# Designing a minibinder against a MerR family regulator

The target is a bacterial MerR family DNA-binding transcriptional regulator.

Target sequence: MPNTSSTMGTFSDFLTIGEAASILGVAVSTLRNWDREGKLRAARHPVNRYRLYRRKDLELLIEQLHASADGRRG

Starting minibinder: SLSNEEKAKILLKEYQKNPSKTTAKAIIKVLGEELSLAVINDVLDGLEDKYIVLFAEYLKKKAKKDPEKYAEQVEMVAEEFGDEVKKILYSN

In silico complex, binder last:
Amino acid sequence: MPNTSSTMGTFSDFLTIGEAASILGVAVSTLRNWDREGKLRAARHPVNRYRLYRRKDLELLIEQLHASADGRRG
Amino acid sequence: SLSNEEKAKILLKEYQKNPSKTTAKAIIKVLGEELSLAVINDVLDGLEDKYIVLFAEYLKKKAKKDPEKYAEQVEMVAEEFGDEVKKILYSN
């Protein structure tokens, strides 16, 4: 999949919930639940309250999942 | 008198203390009034999924009658609340 990341400073640091869900291969509702449970907290945009995810936080989660013996199947 | 935003916040606090269908429906009714997207987002996020779905069905009906008025709400709710909600809002 082509990487469309740009060098747009702070915008490239944050992802919408839809983008995060796509990267992680999970449903949006899963990410909402993980936020409420404290498993992966989202920031909130100060004006419109959209969930924002830091790219670094997604990368750390992916690393943790890969380190687990029960990593995701496909 | 209380603004729609104050009503929504008070009802959400009551829902969180003592969840009930009655309070959830009152919240859904207030969310159908003129409110900022930020308040709608926060209040809806505080509801159980079944009531978010119920709101999506309500919003779909409103948007069919007045698409321009509800376009931003439809977009926000579809993007923020999951695939089931998105499917409802964009179905025929």

All structures and changes in binding described here are predictions, not measurements.

## 1. A38T+D45S

The A38T+D45S mutant is predicted to bind worse than the starting design. Both replacements are in binder helix 3, where A38 rests against target N48 and R49, and D45 forms salt bridges with target R32, R44 and R51. Threonine adds bulk at the first site, and serine removes the charge at the second. The mutant cannot be placed reliably on the target, and either change could be responsible.

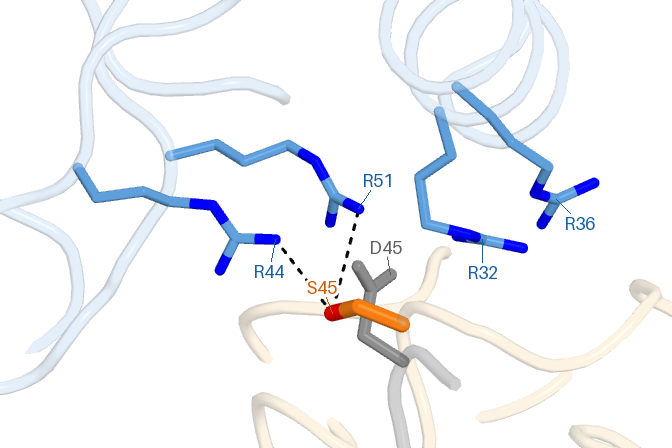
D45S is shown with target R32, R36, R44 and R51, with the old side chain gray, the new one orange and target residues blue. Here and below, any dashes link polar atoms that lie close in one sampled model; the text follows the consensus of the predictions, so the two can differ.

## 2. E79D+E80R

E79D+E80R is expected to hurt binding. In binder helix 5, both glutamates lie against target Y50, and E80 also hydrogen-bonds to the backbone of target R51. The mutant has no dependable binding geometry. Aspartate may be too short to cover the tyrosine ring, or the new arginine may be repelled by this arginine-rich surface.

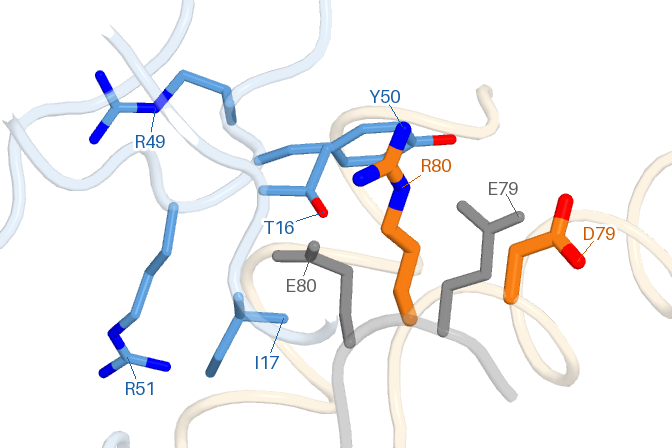
E79D and E80R are shown with target T16, I17, R49, Y50 and R51.

## 3. I40V+N41R

With I40V+N41R, the design is a poorer predicted binder. In binder helix 3, I40 makes no lasting target contact, while N41 hydrogen-bonds to the backbone of target N48 and R49 and leans on R49. The mutant's position on the target is uncertain. Trading a compact amide for a long, positive side chain is the likelier cause, though I40V is not tested separately.

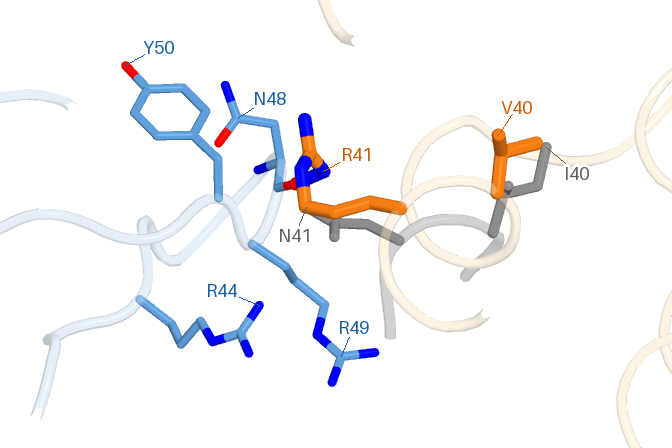
I40V and N41R are shown with target R44, N48, R49 and Y50.

## 4. D49S

D49S leaves predicted binding about the same. D49, in binder helix 4, forms a salt bridge with target R32, whereas serine makes no persistent contact. That bridge seems dispensable, perhaps because binder D45 also pairs with R32. The starting design remains the best design so far.

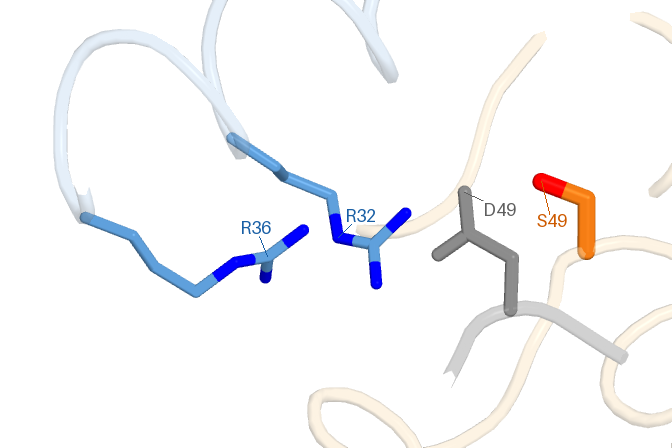
D49S is shown with target R32 and R36.

## 5. E80Q

E80Q is predicted to boost binding greatly. Glutamine keeps this helix 5 position's contact with target Y50 and its hydrogen bond to the backbone of target R51, and it also packs against target I17. The amide is about the size of the carboxylate but is neutral and can donate hydrogen bonds, which may suit a partly buried site beside nonpolar groups and backbone. This mutant becomes the best design so far.

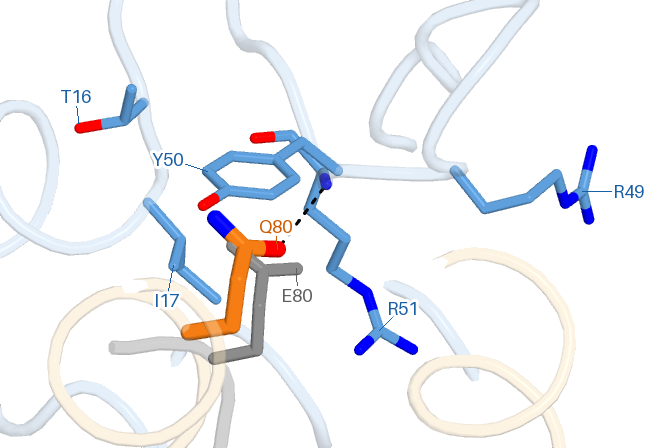
E80Q is shown with target T16, I17, R49, Y50 and R51.

## 6. D42Q+M76W

D42Q+M76W ranks far worse than the best design so far. D42, in binder helix 3, forms salt bridges with target R44 and R49, and M76, in helix 5, sits against target Y50. No reliable complex emerges for the mutant. Glutamine gives up the charge pairing, and rigid tryptophan may not fit where flexible methionine does, but the two effects cannot be separated.

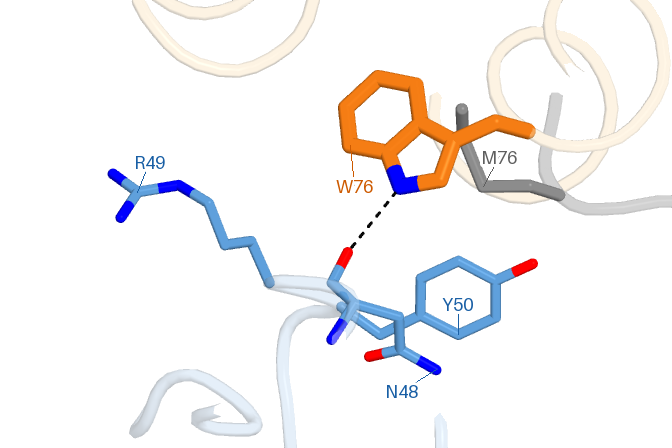
M76W is shown with target N48, R49 and Y50.

## 7. S36T

S36T makes little difference to predicted binding. Neither residue at this binder loop position keeps up a contact with the target, so the extra methyl group probably has nothing to gain or disturb. The replacement is not kept.

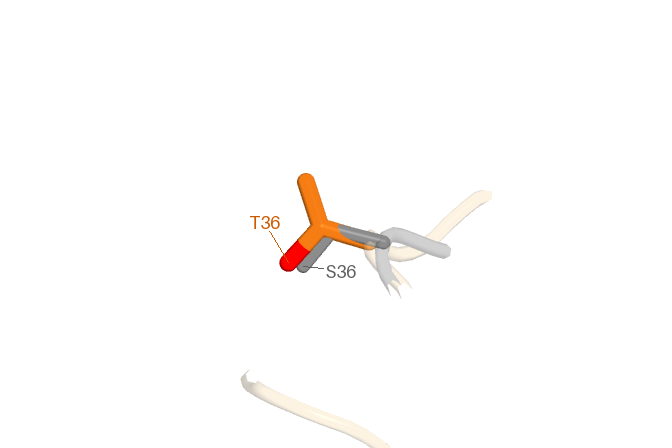
S36T is shown, with no target residue near enough to draw.

## 8. V53A

The V53A mutant is predicted to bind much worse. Neither valine nor alanine at this site in binder helix 4 steadily touches the target, so the contacts do not explain the loss. Valine may support the internal packing that holds the binding helices in place.

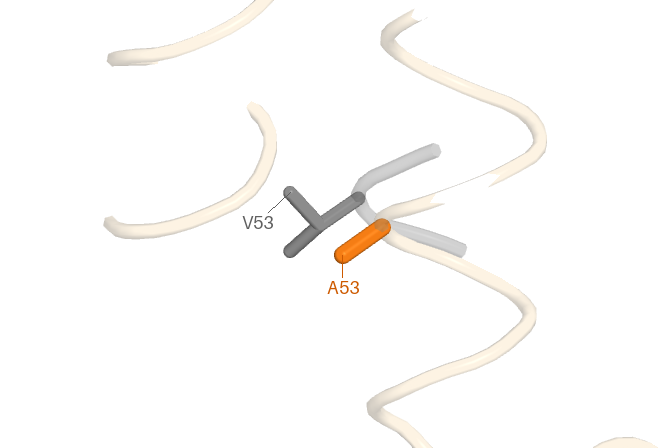
V53A is shown, with no target residue within drawing range.

## 9. I52A+Q80H

I52A+Q80H is expected to hurt binding badly. I52, in binder helix 4, only grazes target R32, while binder Q80 packs against target I17 and Y50 and hydrogen-bonds to the backbone of R51. The mutant has no well-defined placement. Histidine's ring may fail to reproduce glutamine's reach, or alanine may leave a gap within the binder.

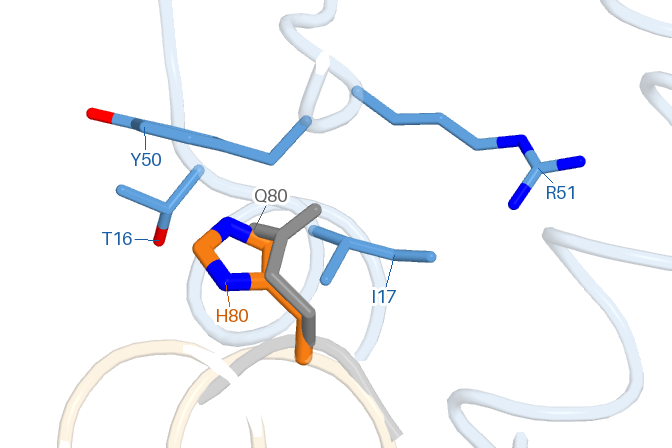
Q80H is shown with target T16, I17, Y50 and R51.

## 10. D45E

D45E makes the design a far poorer predicted binder. In the best design so far, binder D45 forms salt bridges with target R32, R36, R44 and R51. Glutamate keeps all these partners and adds a hydrogen bond from its backbone to R36, so lost contacts are not the explanation. Its extra methylene may strain the fit in the arginine cluster, which would mean that length matters here as well as charge.

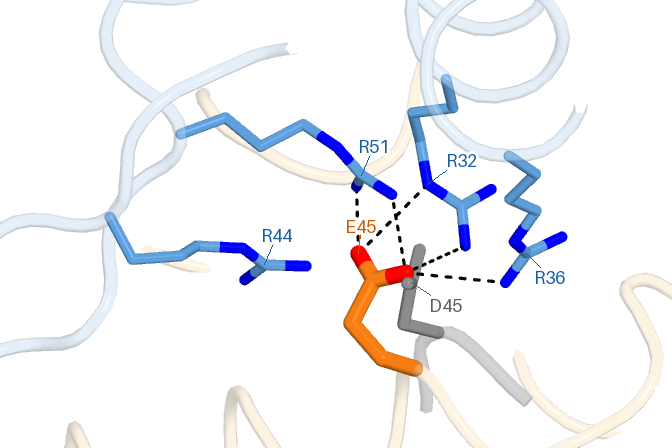
D45E is shown with target R32, R36, R44 and R51.

## 11. E48P+V85P

E48P+V85P is predicted to bind better. Position 48 is in a binder loop and position 85 in helix 6, and neither has a stable target contact before or after. Elsewhere, binder D83 gains hydrogen bonds to the backbone of target V28 and S29 and to the S29 side chain, while binder N41 stops packing against target R49.

Proline restricts the backbone, so one or both replacements may hold the binder in a shape that brings D83 to the target. Both are carried forward in the new best design so far.

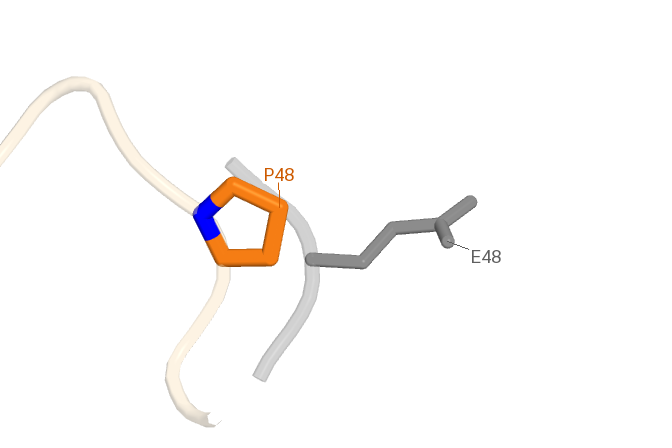
E48P is shown, with no target residue close enough to include.

## 12. D83I

D83I is predicted to diminish binding. D83, in a binder loop, hydrogen-bonds to target V28 and S29, but isoleucine's nonpolar side chain cannot do so and finds no lasting contact of its own. This suggests that the newly formed hydrogen bonds make a real contribution in the model.

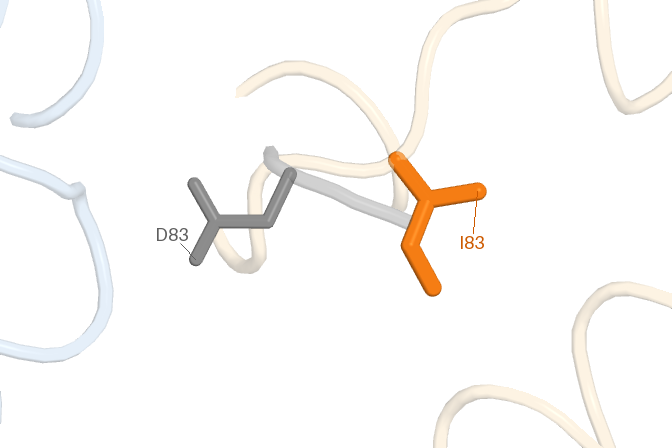
D83I is shown with the old binder laid onto the new pose and no target residue near enough to draw.

## 13. K87E

The K87E mutant ranks about level with the best design so far. Neither side chain at this position in binder helix 6 engages the target consistently. Extra negative charge apparently offers little without a partner, even against a target rich in arginine. K87 stays.

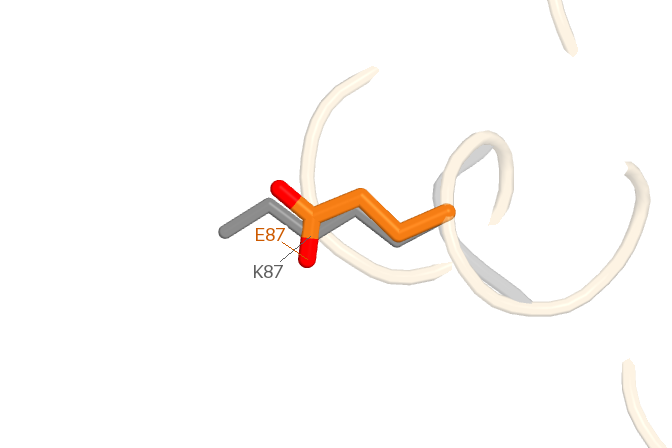
K87E is shown, with no target residue nearby to draw.

## 14. A38K+E79I

A38K+E79I is predicted to bind far worse. Binder A38 sits against target N48 and R49. Binder E79 by now hydrogen-bonds to target T16 and the backbone of G18, and packs against T16 and Y50. The mutant cannot be positioned with confidence. Lysine puts bulk and positive charge beside an arginine, and isoleucine cannot make glutamate's hydrogen bonds, so either could account for the drop.

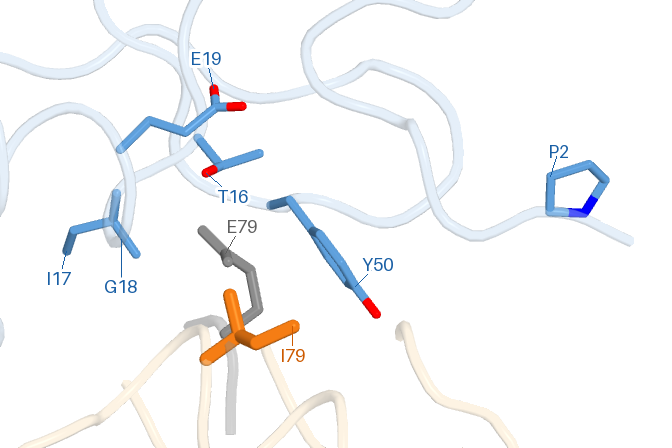
E79I is shown with target T16, I17, G18, E19 and Y50.

## 15. D45Q

D45Q is expected to diminish binding sharply. Glutamine is neutral and longer than aspartate, so it cannot replace the salt bridges from binder D45 to target R32, R36, R44 and R51, and no trustworthy complex is obtained. Together with D45E, this suggests that the site needs a side chain that is both short and acidic.

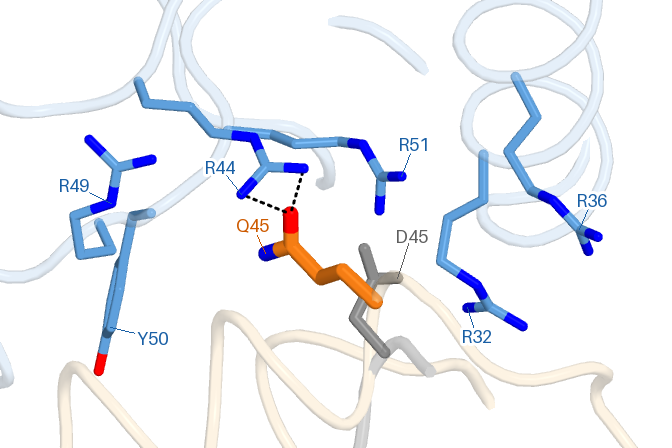
D45Q is shown with target R32, R36, R44, R49, Y50 and R51.

## 16. D45Q+E75Y

D45Q+E75Y also ranks far worse than the best design so far. Binder D45 again loses the charge that pairs with the target's arginine cluster, while E75, in helix 5, only brushes target Y50 to begin with. The binding geometry is again unresolved. D45Q alone causes a large predicted loss, so all that can be said of tyrosine is that it does not rescue the design.

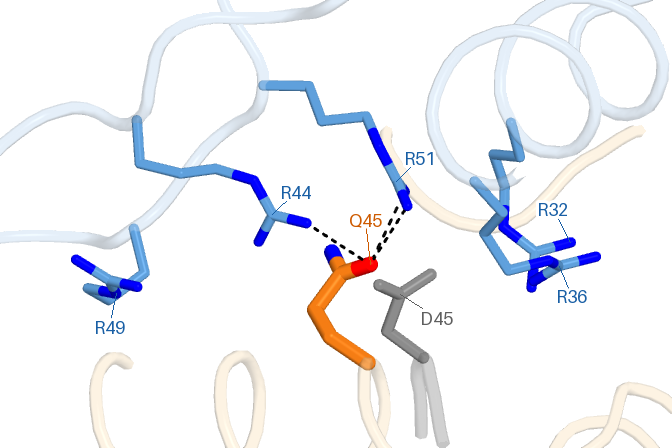
D45Q is shown with target R32, R36, R44, R49 and R51.

## 17. E79M+F81Y

E79M+F81Y yields a much poorer predicted binder. In binder helix 5, E79 hydrogen-bonds to target T16 and the G18 backbone and lies against Y50, while F81 packs against target R32. The mutant has no reliable placement. Methionine lacks the carboxylate for those hydrogen bonds, and tyrosine's hydroxyl may crowd the site, but neither is tested alone.

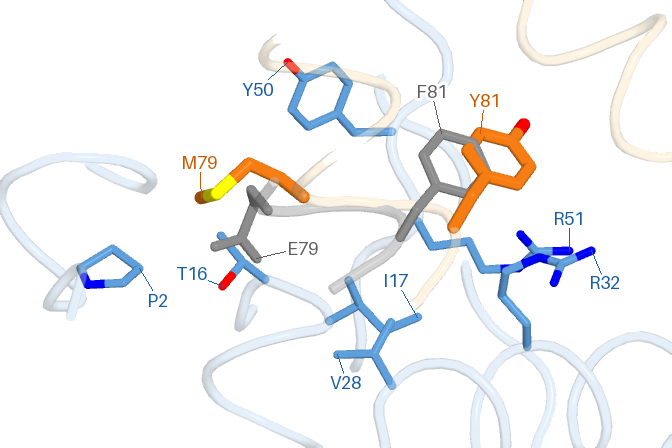
E79M and F81Y are shown with target T16, I17, V28, R32, Y50 and R51.

## The final design and what the target wants

The best design overall carries E48P+E80Q+V85P. It is predicted to bind far better than the starting design, with a confidently modelled interface.

Final sequence: SLSNEEKAKILLKEYQKNPSKTTAKAIIKVLGEELSLAVINDVLDGLPDKYIVLFAEYLKKKAKKDPEKYAEQVEMVAEQFGDEPKKILYSN

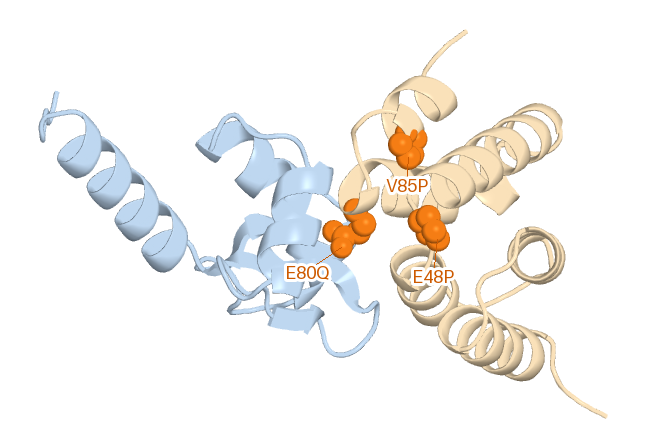
The whole final complex is shown with the target pale blue, the binder pale orange and the side chains that differ from the start as orange spheres.

The predictions favor acidic side chains placed precisely against the target's arginines. Binder position 45 needs aspartate to meet target R32, R36, R44 and R51, and even glutamate is a poor substitute. Binder D42 pairs with target R44 and R49, whereas the bridge from binder D49 to target R32 appears optional.

Around target Y50, the predictions favor neutral glutamine at binder position 80, with M76 and E79 alongside. Binder position 83 is better served by aspartate, which hydrogen-bonds to target V28 and S29, than by a nonpolar residue. Small A38 and polar N41 meet target N48 and R49, and binder F81 covers target R32. The evidence for keeping A38, N41, D42, M76, E79 and F81 is less direct, since each is changed only in double mutants.

Away from the interface, the predictions favor keeping binder V53 and the pair of prolines at 48 and 85. They argue against lengthening or neutralizing D45 and, more tentatively, against adding positive side chains near the target's arginines or removing the hydrogen-bonding group at binder position 79.